The target is a bacterial PemK/MazF family toxin from a type II toxin-antitoxin system.

Target sequence: MGNPKPVRSEVWLIDFGIAAKVRPALVVSEPYGDEDRALIGVIPHTTSIRGSQYEIQIDLPFLKRKGAFLLQGFVTVPPPYFVKKLGMLSESQMKLIENGLKDWLRL

Starting nanobody, numbered sequentially along the chain rather than by an antibody scheme: QVKLQESGGGLVQPGGSLRLSCASSVPISSFDIMGWYRQAPGKQRELVAGIIIDYSTEYADSVKGRFTISRDDAKNTVFLQMNSLTTEDTAVYYCNAEKYRFGREYDYWGQGTQVTVSS

The predicted pose of the binder on its target:
């Protein structure tokens, strides 16, 4: 089986290593080319809601547990750690994430 | 040592139902994915149903609407409810559990239970 090719707006189950359990995360980065590092920018999903402005709650039919995409959890992940595609966000849902990232990072 | 034990297989007439159980020697919450696979003679093993613990379920197209995967954490058991069975469902059914750590996949398999659909 070849390496997975996650695309922006897809939600994948991702292996975040020993310290973190496998959990869903949203791909937010653009595809990399041959001169780039093979790293994919993702926003993890969390069920541990604190009420932060950087927790973006989106109802998705393929996620049974209520939770939020935690913008402050942004991390890059190499392709071998992507386990399974779960679904995609709509354009309007992606806009919520993009607006939150703009606010968080003052872009 | 992780052990998975299937039960509930047997002989059933077309249109009948069976419920398979997969008991785990460890808490099922310790796995990331659990599922059922089946293999008929001369065919490749295929995914029947899977559950990503606490997040989602998936089904092979051939069983959608007829089969249901579920779990009982208190019993450390995953179930496969099989309804409206046909002869095409005849196979050995295997329980599978998967765990991922630092890109390493750990797979656990039961011994399998035979399901035979015959009139």
């Amino acid at each position: 089986m070849g390496n997975p090719k996650p695309v922006r707006s897809e939600v994948w189950l991702i292996d975040f290593g020993i310290a973190a359990k496998v959990r869903p995360a949203l791909v937010v980065s653009e595809p990399y080319g041959d001169e780039d590092r093979a790293l994919i920018g993702v926003i993890p999903h969390t069920t541990s809601i604190r009420g932060s402005q950087y927790e973006i709650q989106i109802d998705l039919p393929f996620l049974k547990r209520k939770g939020a995409f935690l913008l402050q959890g942004f991390v890059t992940v190499p392709p071998p750690y992507f386990v399974k595609k779960l679904g995609m966000l709509s354009e309007s849902q992606m806009k919520l994430i993009e607006n939150g990232l703009k606010d968080w990072l003052r872009l | 040592q992780v052990k998975l034990q299937e039960s509930g297989g047997g002989l059933v007439q077309p249109g009948g139902s069976l419920r398979l159980s997969c008991a785990s020697s460890v808490p099922i919450s310790s796995f990331d994915i659990m599922g059922w696979y089946r293999q008929a003679p001369g065919k490749q093993r295929e995914l029947v149903a899977g559950i990503i613990i606490d997040y989602s379920t998936e089904y092979a197209d051939s069983v959608k609407g007829r089969f249901t995967i579920s779990r009982d954490d208190a019993k450390n058991t995953v179930f496969l409810q099989m309804n409206s069975l046909t002869t095409e469902d005849t196979a050995v059914y295997y329980c599978n559990a998967e765990k991922y750590r630092f890109g390493r996949e750990y797979d656990y398999w039961g011994q399998g239970t035979q399901v035979t659909v015959s009139s």

All structures and binding effects here are computed predictions that would need experiments to confirm them.

The first design, S29N/T57P/R104N, is expected to reduce affinity. It changes one residue in each of the nanobody's three binding loops, adding an amide in CDR1, stiffening CDR2 with proline and removing a positive charge from CDR3. Neither this design nor the starting sequence settles into a reliable position on the toxin, so no particular contact can be blamed. The starting sequence remains the parent, the best design so far and the base for further mutations.

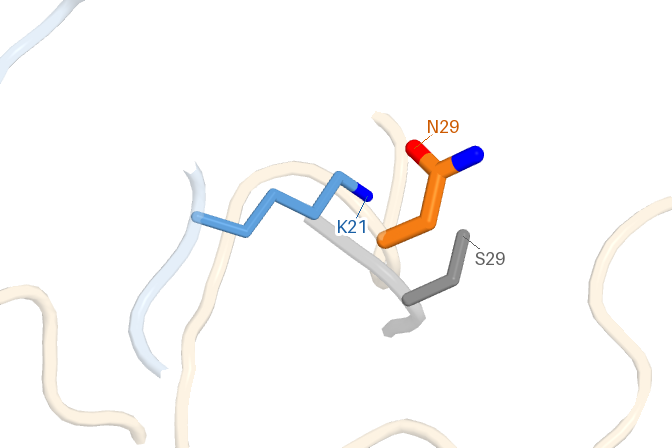
S29N near the target's K21, with the old side chain in gray, the new one in orange and target residues in blue. The close-ups each come from a single predicted structure, whose polar contacts are dashed; a bond that most other predictions lack is treated as absent in the text.

With Y100D, predicted affinity falls. A large aromatic side chain in CDR3 gives way to a small, charged one that is costly to bury. That could matter, but with the binding mode still uncertain, the cause is unknown.

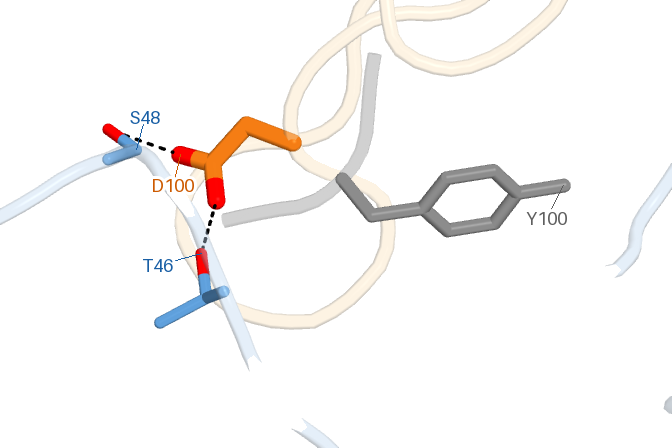
Y100D with the target's T46 and S48, the old binder laid onto the new pose.

D32E/R101N is inferior to the parent by the score. It lengthens an acidic side chain in CDR1 and replaces a CDR3 arginine with a shorter, neutral amide. Again there is no dependable model of the complex to explain the result.

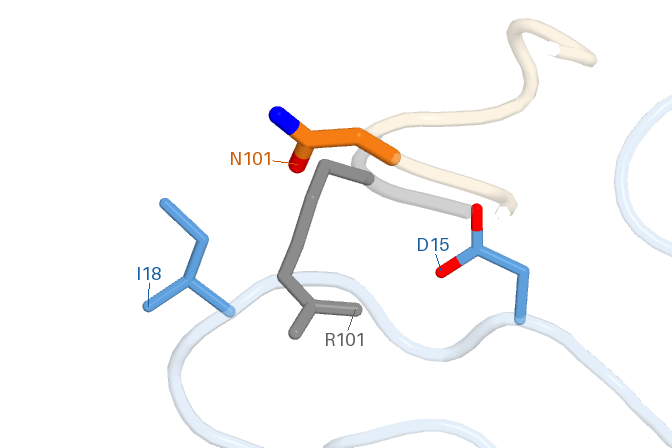
R101N beside the target's D15 and I18.

The modelled interaction also gets weaker with D54Q/E58Q. Both mutations remove a negative charge from CDR2 while keeping the side chain polar. The loop's acidity may be useful, though no trustworthy contacts show what either residue is doing.

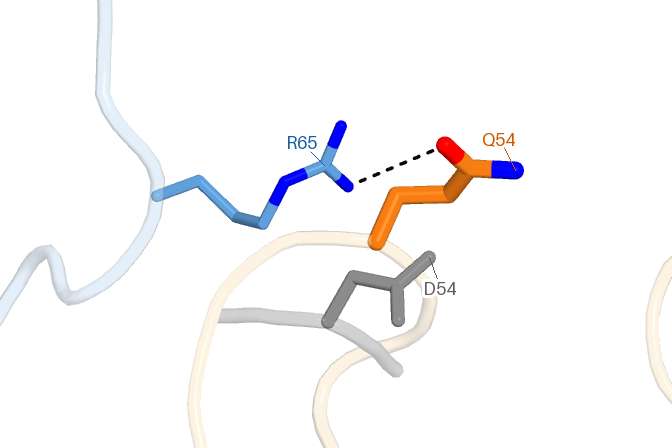
D54Q beside the target's R65.

D32V/S56T/G103Q is predicted to destabilize the complex. It puts branched side chains into CDR1 and CDR2 and replaces a flexible CDR3 glycine with glutamine. The nanobody's placement stays unresolved, and the effects of the three mutations cannot be separated.

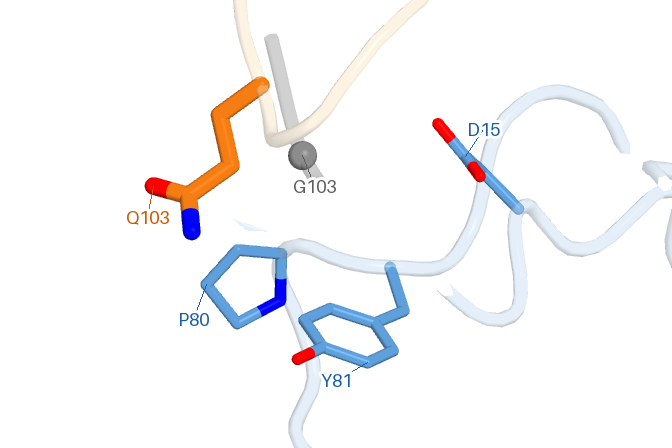
G103Q with the target's D15, P80 and Y81.

For D32F/I52V/D54W, predicted affinity drops. Aromatic rings replace aspartates in CDR1 and CDR2, and a CDR2 isoleucine is shortened. The extra hydrophobic surface does not produce a convincing binding mode, and the starting sequence is still the parent.

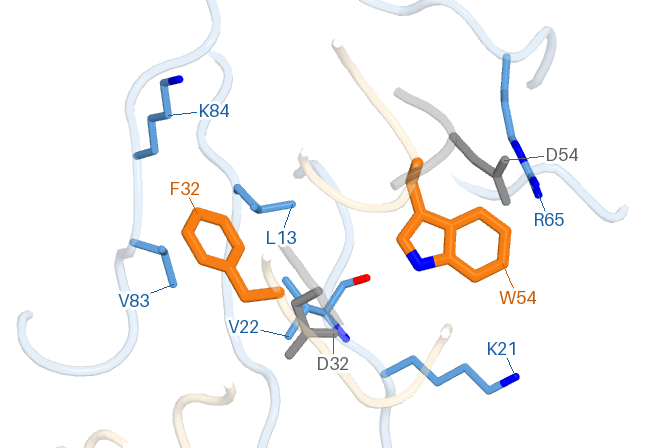
D54W and D32F with the target's L13, K21, V22, R65, V83 and K84.

Y55W/Y100F is expected to enhance affinity. Where the parent had no settled position, this design has an interface that can be read. In CDR2, W55 lies against the target's P24 and H45, both on strands, and against its loop residues L63 and R65. The backbone of W55 also hydrogen-bonds to that of the target's K64. In CDR3, F100 rests on the target's D15 and V83.

Tryptophan offers a broader ring system than tyrosine, which plausibly suits a patch assembled from several side chains. Phenylalanine keeps tyrosine's ring without the hydroxyl, which may be easier to bury beside a valine. Since the mutations arrive together, neither can take the credit alone. Both are carried into the new parent.

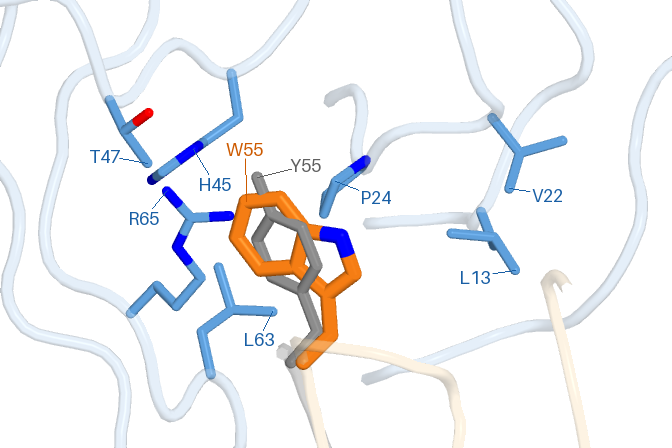
Y55W with the target's L13, V22, P24, H45, T47, L63 and R65.

D32Y/F100W makes the modelled interaction much weaker. In the parent, D32 of CDR1 touches the target's V22, while F100 covers its D15 and V83. With both side chains enlarged, the nanobody can no longer be placed with confidence. Crowding is a reasonable guess, although it could come from either position.

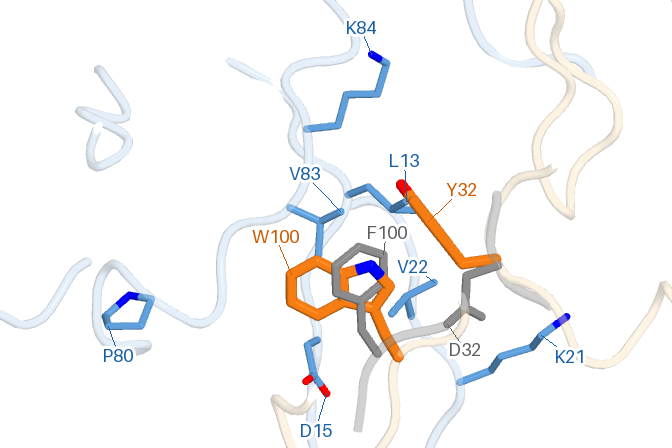
F100W and D32Y, laid onto the earlier design's pose, with the target's L13, D15, K21, V22, P80, V83 and K84.

Predicted affinity falls sharply with D54F/F100M. The parent's D54 forms a salt bridge with the target's R65, which phenylalanine cannot do. At position 100, methionine stays hydrophobic but trades a flat, rigid ring for a flexible chain. The binding mode becomes uncertain again, perhaps through the loss of the charge pair, the ring or both.

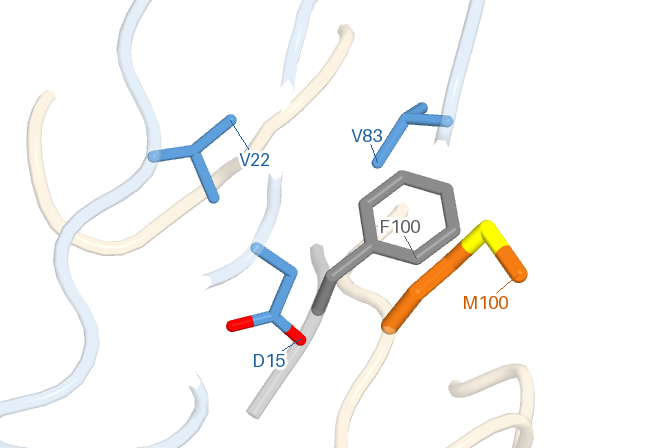
F100M with the target's D15, V22 and V83.

F102G is predicted to stabilize the complex. In the parent, this CDR3 residue makes backbone hydrogen bonds to the target's D15 and to Y81 on a helix, and its ring leans on the target's G17. Glycine gives up the ring contact and keeps the hydrogen bonds.

As a lone mutation, it shows that the ring is dispensable in the model. The useful part of this residue seems to be its backbone, and glycine may let the loop settle more comfortably, though the contacts alone do not explain the gain. G102 joins the parent.

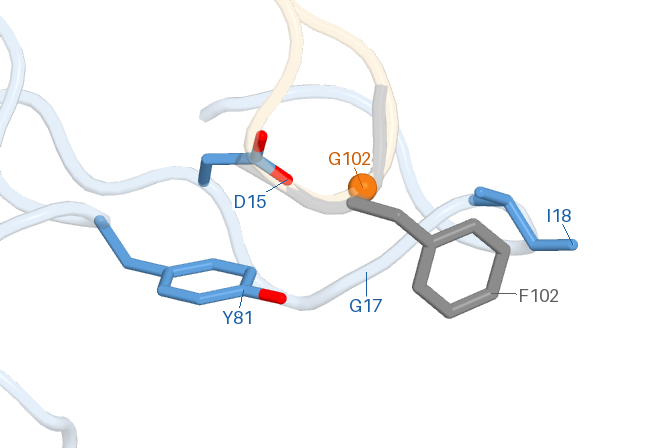
F102G with the target's D15, G17, I18 and Y81.

F31E/E58D is far inferior by the score. Before the change, F31 in CDR1 makes a backbone hydrogen bond to the target's K21, and E58 in CDR2 forms a salt bridge with its K84. Afterwards no reliable arrangement remains. Aspartate has the same charge as glutamate but may be too short to reach the lysine, while replacing a phenylalanine with an acid could alter the shape of CDR1.

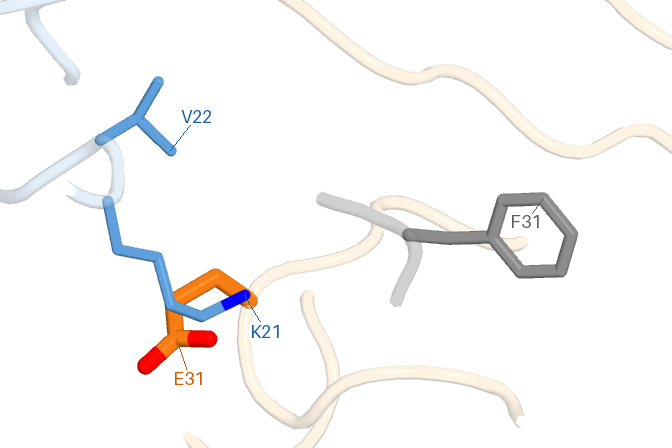
F31E, laid onto the earlier design's pose, with the target's K21 and V22.

W55T/S56Q is expected to lower affinity. T55 keeps the backbone hydrogen bond with the target's K64 and picks up contact with L86, but loses the tryptophan's packing against P24, H45, T47 and R65. Q56 only grazes the target, much as serine did. Elsewhere, the nanobody's I33 loses contact with the target's L13. The likeliest reading is that the backbone bond alone cannot make up for a large ring covering this patch, although the glutamine may share the blame.

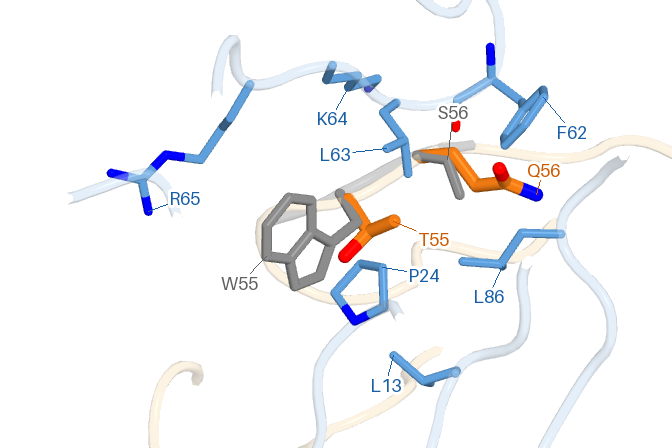
W55T and S56Q with the target's L13, P24, F62, L63, K64, R65 and L86.

With S29N/I33L/E105K, predicted affinity rises. In CDR1, L33 packs against the target's K84, whereas isoleucine touched L13. Lysine's long hydrocarbon stem can be a good partner for a leucine. N29 gives up the backbone hydrogen bond that serine made to the target's K21, and K105 in CDR3 has no lasting contact, where glutamate only brushed the target's M1.

CDR2 responds too: I52 now packs against the target's L86, and D54 pairs with its K21. The gain may therefore come from a small resettling of the interface, and it cannot be assigned to one mutation. All three are carried forward.

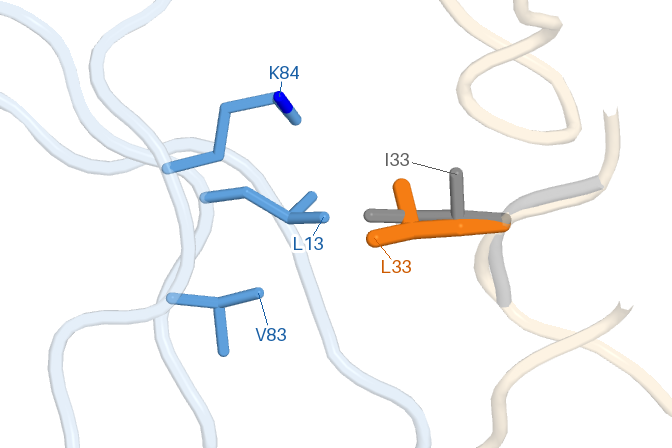
I33L with the target's L13, V83 and K84.

The modelled interaction gets stronger with D54E/S56G. The acid at position 54 switches its salt bridge from the target's K21 to R65, a residue that W55 also contacts. Aspartate reached R65 in an earlier parent, so the longer glutamate may simply make that pairing easier. Serine at position 56 had only glancing contact with the target's F62, K64 and L86, and glycine just skims K64. Little packing is lost, and the backbone beside W55 may gain useful freedom. Both mutations enter the parent, with their separate effects unknown.

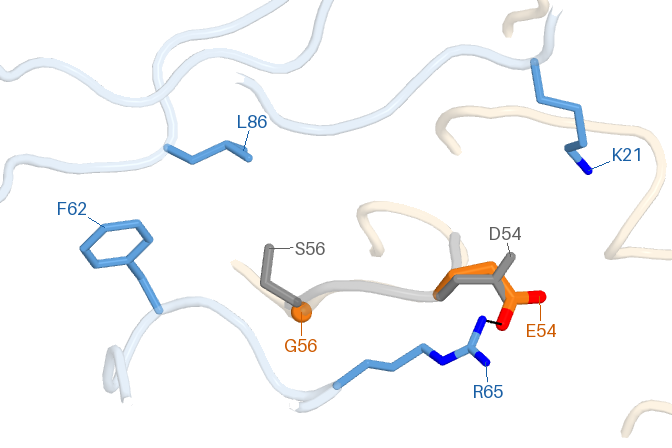
D54E and S56G with the target's K21, F62, R65 and L86.

F100L/R104H is predicted to destabilize the complex considerably. The contacts give little explanation: L100 keeps phenylalanine's contact with the target's V83 and adds V22, H104 brushes D15 as arginine did, and the nanobody's I52 gains contact with the target's L13. Leucine may fit less well than a flat ring, or arginine's positive charge may have helped near the acidic D15. Touching more residues does not guarantee a better predicted interface.

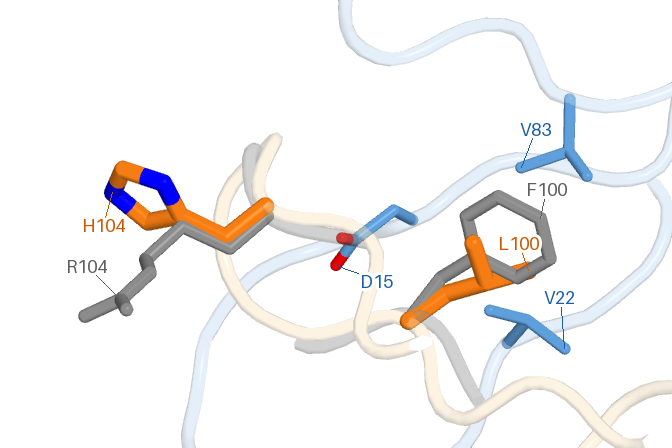
F100L and R104H with the target's D15, V22 and V83.

D32N/G102L leaves predicted affinity essentially unchanged. N32 sits against the target's V22 as aspartate did, suggesting that this contact does not need a charge. L102 keeps the backbone hydrogen bond to the target's D15 and adds packing against G17 and I18, with no net benefit. Unless the two mutations offset each other, position 102 can accept a side chain but gains little from it. The parent is retained.

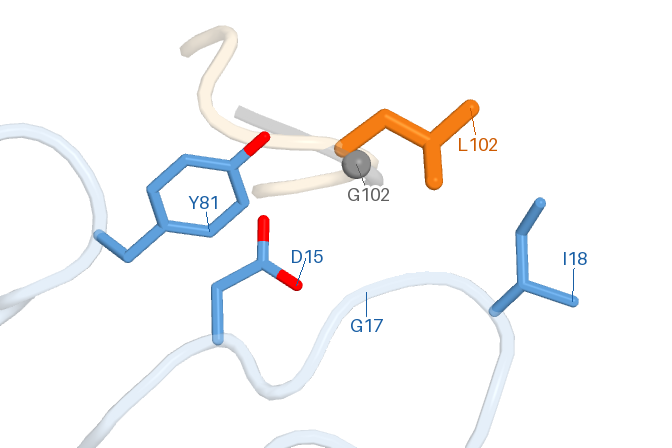
G102L with the target's D15, G17, I18 and Y81.

The best design overall carries S29N/I33L/D54E/Y55W/S56G/Y100F/F102G/E105K. It is far superior to the starting nanobody by the score, and its interface is predicted with moderate confidence.

Final sequence: QVKLQESGGGLVQPGGSLRLSCASSVPINSFDLMGWYRQAPGKQRELVAGIIIEWGTEYADSVKGRFTISRDDAKNTVFLQMNSLTTEDTAVYYCNAEKFRGGRKYDYWGQGTQVTVSS

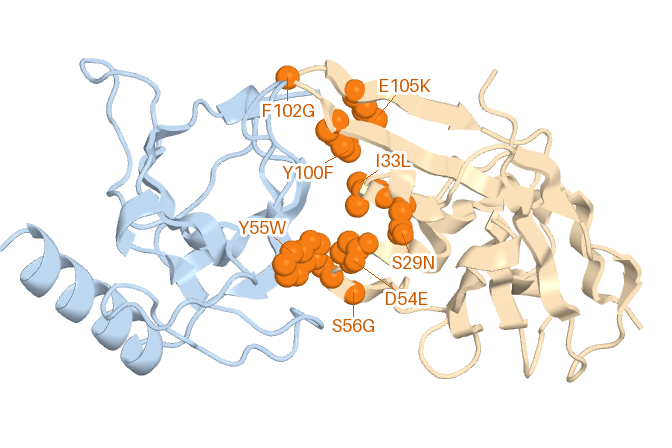
The final complex, with the target in pale blue, the nanobody in pale orange and side chains that differ from the start as orange spheres.

Against this target, the predictions favor a CDR2 that combines a broad aromatic side chain with nearby acids. W55 covers the target's P24, H45, L63 and R65 and bonds to K64 through its backbone, while E54 and E58 pair with the target's R65 and K84. The nanobody's L33 and I52 supply aliphatic packing against K84, with I52 also reaching L86. A small polar residue at position 32 appears sufficient beside the target's V22. One possible weak spot, left untested, is the framework residue R71, which lies near the target's like-charged K64.

In CDR3, the predictions favor phenylalanine at position 100 against the target's V83, with R101 lying along its I18 and the glycines at 102 and 103 offering backbone hydrogen bonds to its D15. They argue against shrinking W55, removing or shortening the CDR2 acids, adding aromatic bulk at position 32 and replacing F100, although each of those warnings comes from designs with several mutations. The most direct evidence is at position 102, where the model prefers glycine to phenylalanine and the backbone appears to do the useful work.